# Shaping a minibinder against a Halobacillus PilZ domain protein

The target, a PilZ domain-containing protein from Halobacillus: MMRYRRHETLRYRFDEPVEAKYRIVKVGGRTIQSSLGNAHIIDLSPGGMKLSTDMNISLEKKVQFFVQTTLAGKEIEVTANGVWCKKVHGNYHYGLDFLEDYDQDVVTALKTFRKHYNNKTS

The starting design, a helical minibinder of 91 residues: GKEDKKALRAFVKKALEYEKDVKSGKPISKKKLKKYAKVLLKNMPVVVKMIAKKHGMDVEERLKNVEKMFRDGGLNAGILLLSYAEDILKQ

In silico complex, binder last:
């Protein structure tokens, strides 16, 4: 019987956080468009990410993030719910759950990134 | 106190008016934008302090973050704050 690998094997924590842009696109029932801010992706999986920003926003309201990055030459743009926030050394880490299915884009980019990273370190 | 509530009400009222104008899809004159900015920026520090205290956040840190949001995103930062400010006003 074939066993599908669990999602934890697809979650990747970067040795160096990946530069990204983000904006807040929804707070509560209100749609908004802020300018893009700077952020770093700490880890990434097909279903979510941990994002480091300088923004302190309360998640007592439903907050949706738009995150844009380039990973291994592939542009990744996701929209996600903020599910938790933790202050870390003057920054704020957000756990983000993706709103849509980005599995193919994220999995492909991660596989390419890990291949290049292994080549550089071997 | 009483002055904080006055600032909160002024902010919420003006932010709601701004949001309505934005949603109308019509261009907003520079004169009208200056009027929105005057009220929103005047009252924003008090509103931010009230929000920060309610949520157990550092007031000075939160204020710096919000000032950056206004600098980067203009008056739309007021709409972002509106959801939190309305909760305080309703209590």
């Amino acid at each position: 019987m074939m066993r599908y690998r669990r999602h934890e094997t697809l979650r990747y924590r970067f040795d160096e956080p990946v530069e990204a842009k983000y904006r807040i696109v929804k707070v509560g029932g209100r749609t908004i468009q802020s300018s893009l801010g700077n952020a770093h992706i700490i880890d990434l999986s097909p279903g979510g990410m941990k994002l480091s920003t300088d923004m302190n926003i309360s998640l007592e309201k439903k907050v949706q993030f738009f995150v844009q990055t380039t990973l291994a030459g592939k542009e990744i743009e996701v929209t996600a719910n903020g599910v938790w926030c933790k202050k870390v050394h003057g920054n704020y880490h957000y756990g983000l759950d993706f709103l849509e299915d980005y599995d193919q884009d994220v999995v492909t980019a991660l596989k390419t990134f890990r291949k290049h990273y292994n080549n550089k370190t071997s | 106190g009483k002055e904080d509530k006055k600032a909160l009400r002024a902010f919420v009222k003006k932010a709601l008016e701004y949001e309505k104008d934005v949603k109308s899809g019509k261009p907003i004159s520079k004169k009208k934008l200056k009027k929105y900015a005057k009220v929103l920026l005047k009252n924003m520090p008090v509103v931010v302090k009230m929000i920060a205290k309610k949520h157990g956040m550092d007031v000075e840190e939160r204020l710096k973050n919000v000032e950056k949001m206004f600098r980067d995103g203009g008056l739309n930062a007021g709409i972002l704050l509106l959801s939190y400010a309305e909760d305080i006003l309703k209590q």

The site combines strand residues of the target, including I24, V27 and Y92, with loop residues around R30–S35 and D54–K61. The binder meets it mainly through helices 3 and 4. Every structure here is computed, and every binding outcome is judged from those models rather than measured. Each round makes one substitution in the current lead, which at first is the starting design.

## Helices 3 and 4

What happens when R62 on the binder's helix 3 becomes glutamine? R62Q is predicted to bind far better and becomes the current lead. Both side chains hydrogen-bond to the backbone of target N56, so that bond does not explain the gain. Nearby, binder E61 loses its salt bridge with target K87 and settles against target Y92. A shorter, neutral side chain may simply fit here more easily.

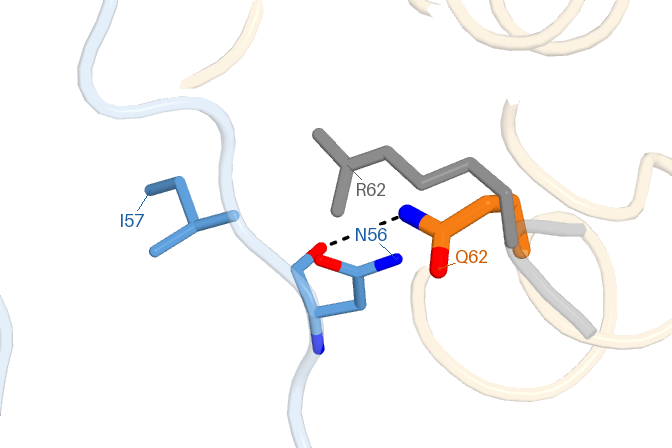
R62Q beside target N56 and I57, with the old side chain gray, the new one orange and target residues blue. In every panel, a dashed line is a polar contact in that particular model; some don't hold up in repeat predictions, and the text doesn't count them.

How does L80F, on helix 4, fare? The predicted effect is positive, and the substitution is kept. Leucine rests against target I24 and I32, while phenylalanine also reaches V27 and I57. The broader ring probably covers this hydrophobic patch more fully.

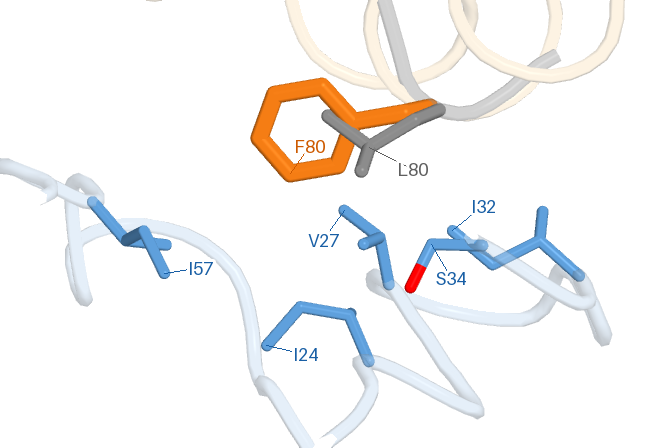
L80F among target I24, V27, I32 and I57.

What about another aromatic residue on that helix, L82Y? This variant is predicted to bind far worse and is dropped. Leucine lies against target R30, but with tyrosine the binder has no reliable modelled placement. The ring may be too bulky.

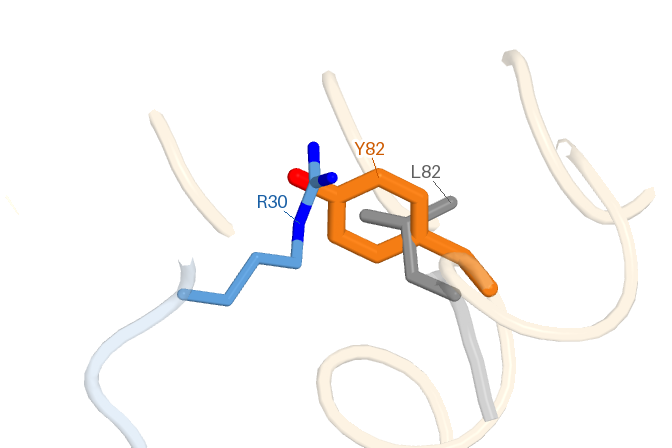
L82Y near target R30, overlaid on the earlier design's pose.

## Helix 1

Does L16Y change anything? The predicted effect is neutral, so the current lead stands. Leucine only grazes target R30, and tyrosine makes no consistent contact, suggesting that this position contributes little.

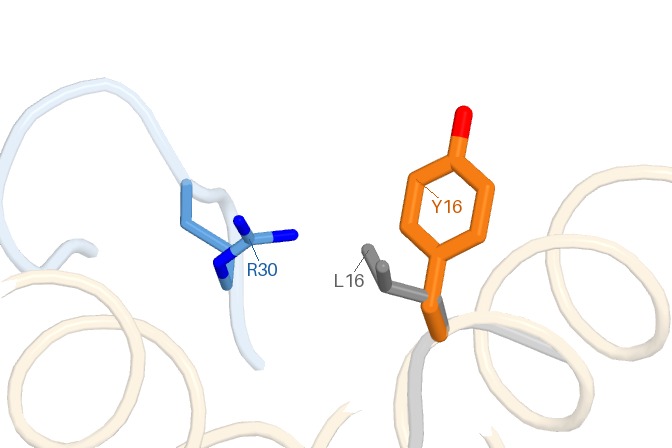
L16Y and target R30.

## Around target M55 and K61

What does one extra methylene do in N65Q, on helix 3? The design is predicted to bind better and becomes the current lead. Glutamine keeps asparagine's contact with target M55 and adds a hydrogen bond to the N56 backbone. The added length seems to bring the amide within reach.

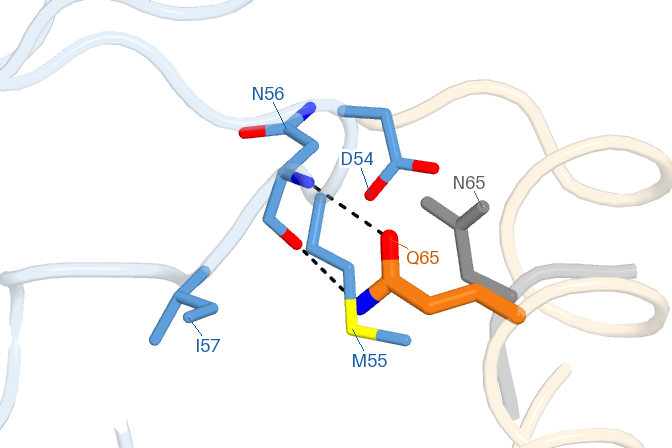
N65Q beside target D54, M55, N56 and I57.

How does a branched hydrophobic residue do there, in Q65I? The predicted effect is strongly negative, and glutamine stays. Isoleucine still touches target M55 but cannot make the side-chain hydrogen bond to N56. Binder F80 also loses target I24 and I57, so the disturbance appears to spread.

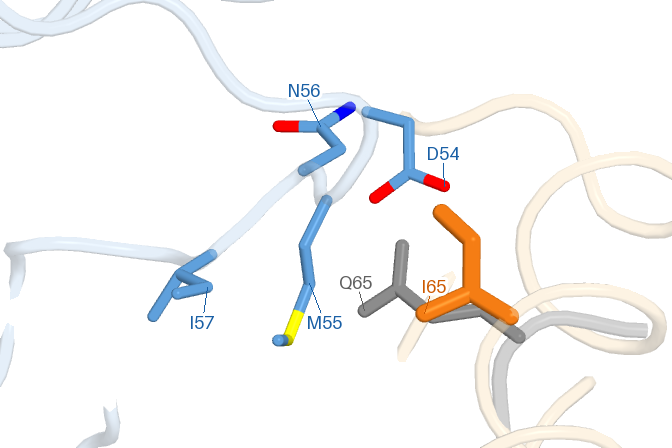
Q65I beside target M55 and N56.

What follows from removing a charge on helix 4 with D87N? Predicted binding is far worse, and the variant is set aside. Aspartate forms a salt bridge with target K61, whereas the asparagine version finds no dependable pose. The two side chains are similar in shape, which points to the charge as the needed feature.

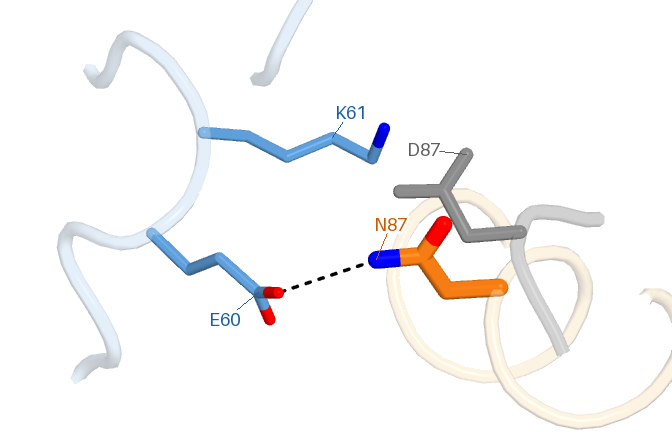
D87N with target E60 and K61.

Back on helix 3, what does Q65R do? It is predicted to bind far worse, so Q65 remains. Arginine trades the contacts with target M55 and N56 for contact with D54, including a hydrogen bond to its backbone. Evidently this bond is no substitute for the ones glutamine makes.

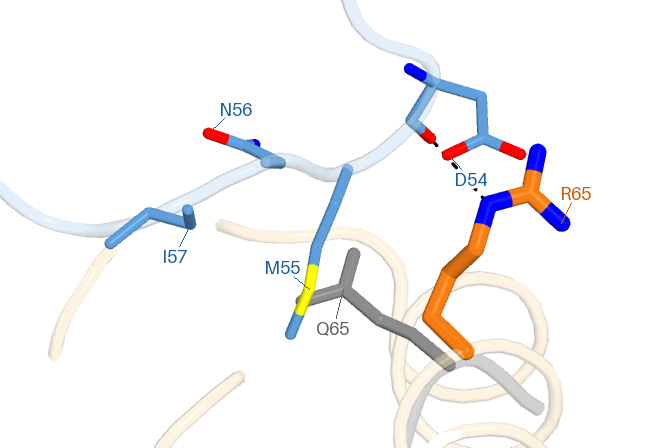
Q65R beside target D54, M55 and N56.

And a ring at the same position, Q65F? The predicted effect is negative, though less so than with isoleucine or arginine, and it is not kept. Phenylalanine lies against target M55 without bonding to N56. Every other residue tried here lacks that bond and ranks below glutamine, which suggests that it matters.

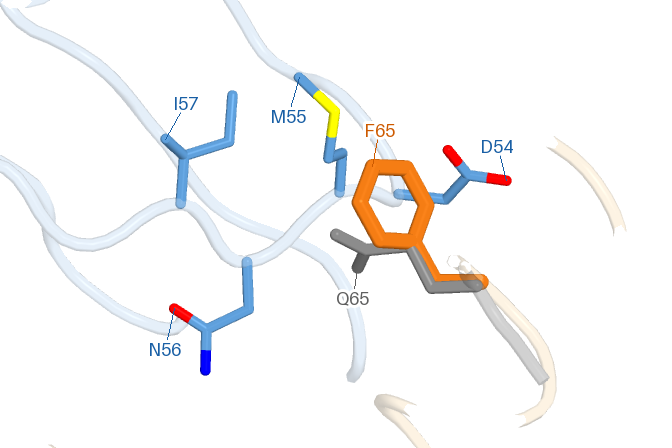
Q65F beside target M55 and N56.

## Helix 4 and the R30 loop

How does L82R fare? Binding is predicted to be far worse, and leucine stays. Its contact with target R30 gives way to a complex that cannot be modelled with confidence. Arginine is longer and brings a positive charge toward another, and either feature could be responsible.

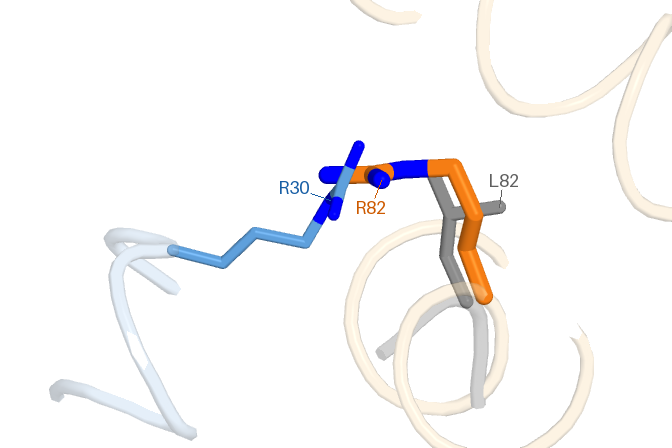
L82R near target R30, overlaid on the earlier design's pose.

What does an added methyl group do in S83T? Predicted binding is about the same, and the current lead is unchanged. Threonine keeps serine's hydrogen bond to the backbone of target V27, touches V27 and K61, and adds a hydrogen bond to R30. The extra contacts bring no clear benefit.

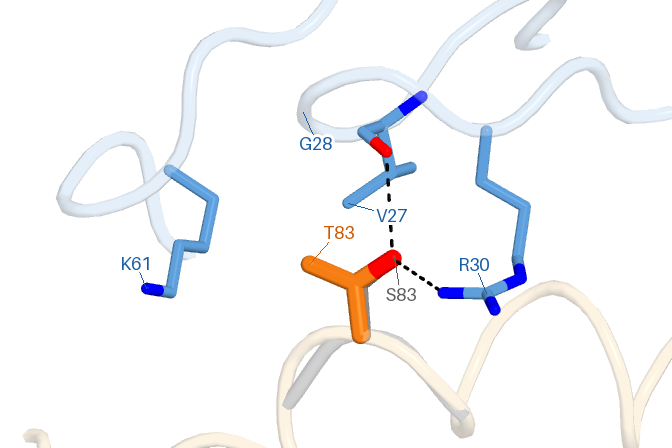
S83T among target V27, R30 and K61.

What comes of reversing a charge with E86K? The predicted effect is strongly negative, and the substitution is discarded. Glutamate forms a salt bridge with target R30, while the lysine variant has no trustworthy pose. Replacing attraction with repulsion is the likely cause.

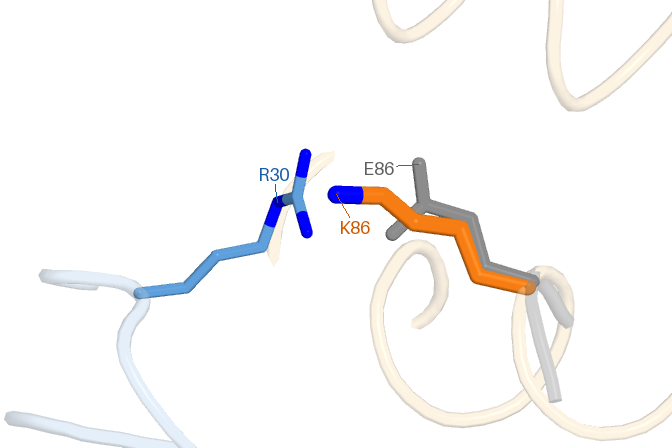
E86K near target R30, overlaid on the earlier design's pose.

How does L82F, a ring with no hydroxyl, compare with the current lead? It is predicted to bind far worse and is dropped. Like leucine, phenylalanine touches target R30, but binder K23 now sits close to that like charge, and binder S83 loses its bond to target V27. The ring may be rearranging its surroundings.

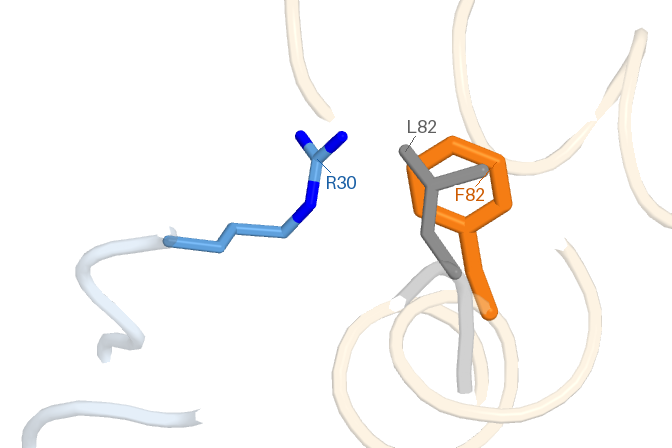
L82F beside target R30.

## Binder contacts with target S58 and R30

In the loop between binder helices 2 and 3, what does M57Y do? The predicted effect is strongly negative, so methionine stays. Tyrosine touches the same target residues, N56 and S58, but helix 4 loses contacts: I79 with target I32, F80 with target I24, and S83 with target V27. The rigid ring may shift how the whole binder sits.

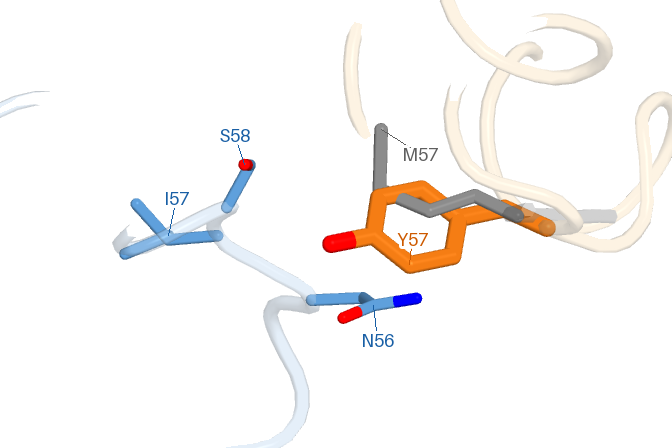
M57Y beside target N56, I57 and S58.

What about E19I, on helix 1? This design is predicted to bind far worse and is not kept. Glutamate both lies against target R30 and forms a salt bridge with it, and with isoleucine no convincing pose emerges. R30 appears to need this acidic partner as well as binder E86.

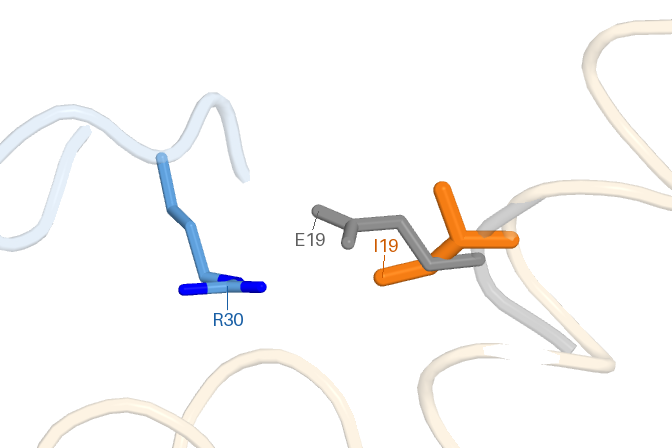
E19I near target R30, overlaid on the earlier design's pose.

How does M57I fare in the binder's loop? Its predicted effect is strongly negative, leaving the current lead in place. Isoleucine keeps target N56 but loses S58, and binder E61 and I79 lose their packing against target Y92 and I32, respectively. Taken with tyrosine, this suggests that methionine's slender, flexible chain suits the position.

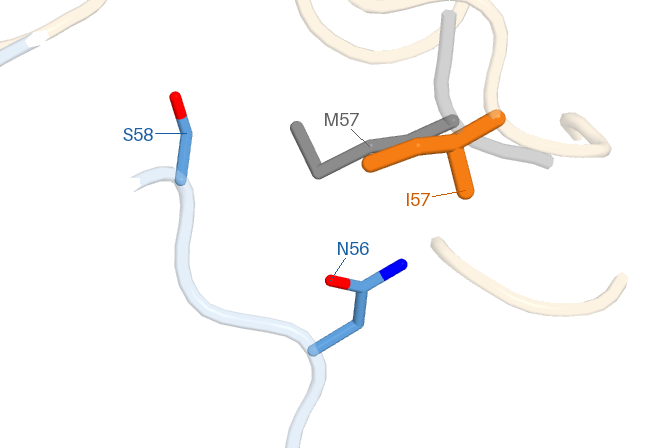
M57I beside target N56 and S58.

What happens when S83A removes a hydroxyl from helix 4? The prediction is essentially unchanged, and serine is retained. Alanine gives up the hydrogen bond to the backbone of target V27 and instead nestles against V27 and R30. That bond seems dispensable.

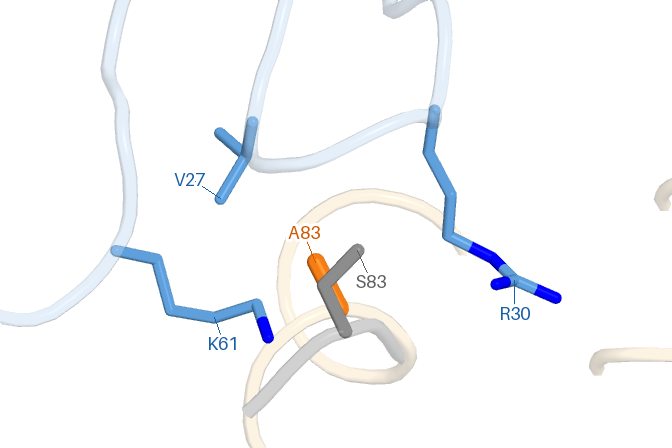
S83A among target V27, R30 and K61.

And removing the neighbouring hydroxyl, with Y84F? The variant is predicted to bind far worse and is set aside. The ring still lies against target V27 and K61, but loses both its contact with S58 and the hydrogen bond to that residue's backbone. This hydroxyl probably anchors the ring at the loop.

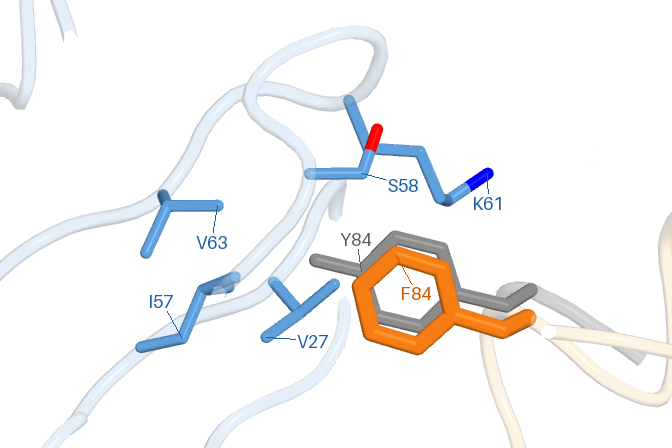
Y84F among target V27, I57, S58 and K61.

What does L82K do on the same helix? The predicted effect is strongly negative, and leucine remains. In place of leucine's contact with target R30, the lysine variant has no credible placement. Charge may contribute, but neutral rings also fare badly here, so leucine's compact shape is the likelier common thread.

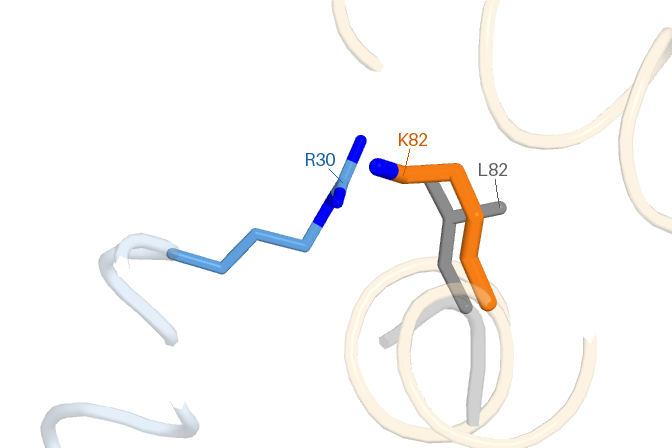
L82K near target R30, overlaid on the earlier design's pose.

## The resulting design

The best design carries R62Q, L80F and N65Q. It is predicted to bind far better than the starting design, and its interface is modelled with confidence.

Its sequence: GKEDKKALRAFVKKALEYEKDVKSGKPISKKKLKKYAKVLLKNMPVVVKMIAKKHGMDVEEQLKQVEKMFRDGGLNAGIFLLSYAEDILKQ

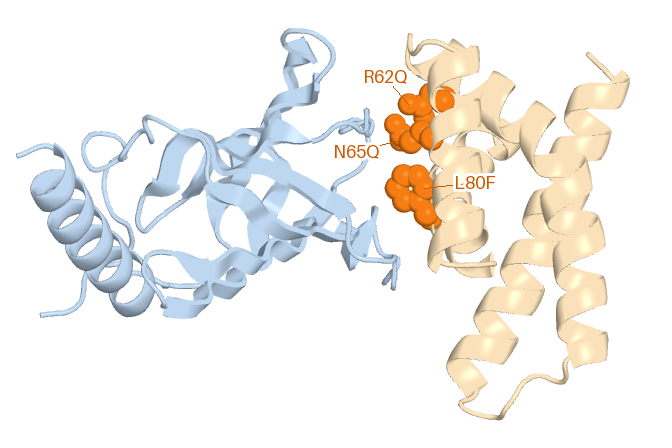
The whole final complex, with the target pale blue, the binder pale orange and the side chains that differ from the start as orange spheres.

## What this target wants from a binder

The predictions favor a hydrophobic centre with well-placed polar groups around it. Phenylalanine at binder position 80 covers target I24, V27, I32 and I57. Glutamines at binder positions 62 and 65 hydrogen-bond to the backbone of target N56, and tyrosine at 84 does the same with target S58.

They also favor acidic partners for the target's positive charges: binder E19 and E86 for R30, and binder D87 for K61. Leucine at binder position 82 and methionine at 57 outperform every replacement tried. Position 83 accepts serine, threonine or alanine, and position 16 takes either leucine or tyrosine.

The changes to avoid in the binder, on these predictions, are removing or reversing those acidic charges, deleting the Y84 hydroxyl, and putting arginine at 62. The same goes for rings or long basic side chains at 82, tyrosine or isoleucine at 57, and hydrophobic residues or arginine at 65.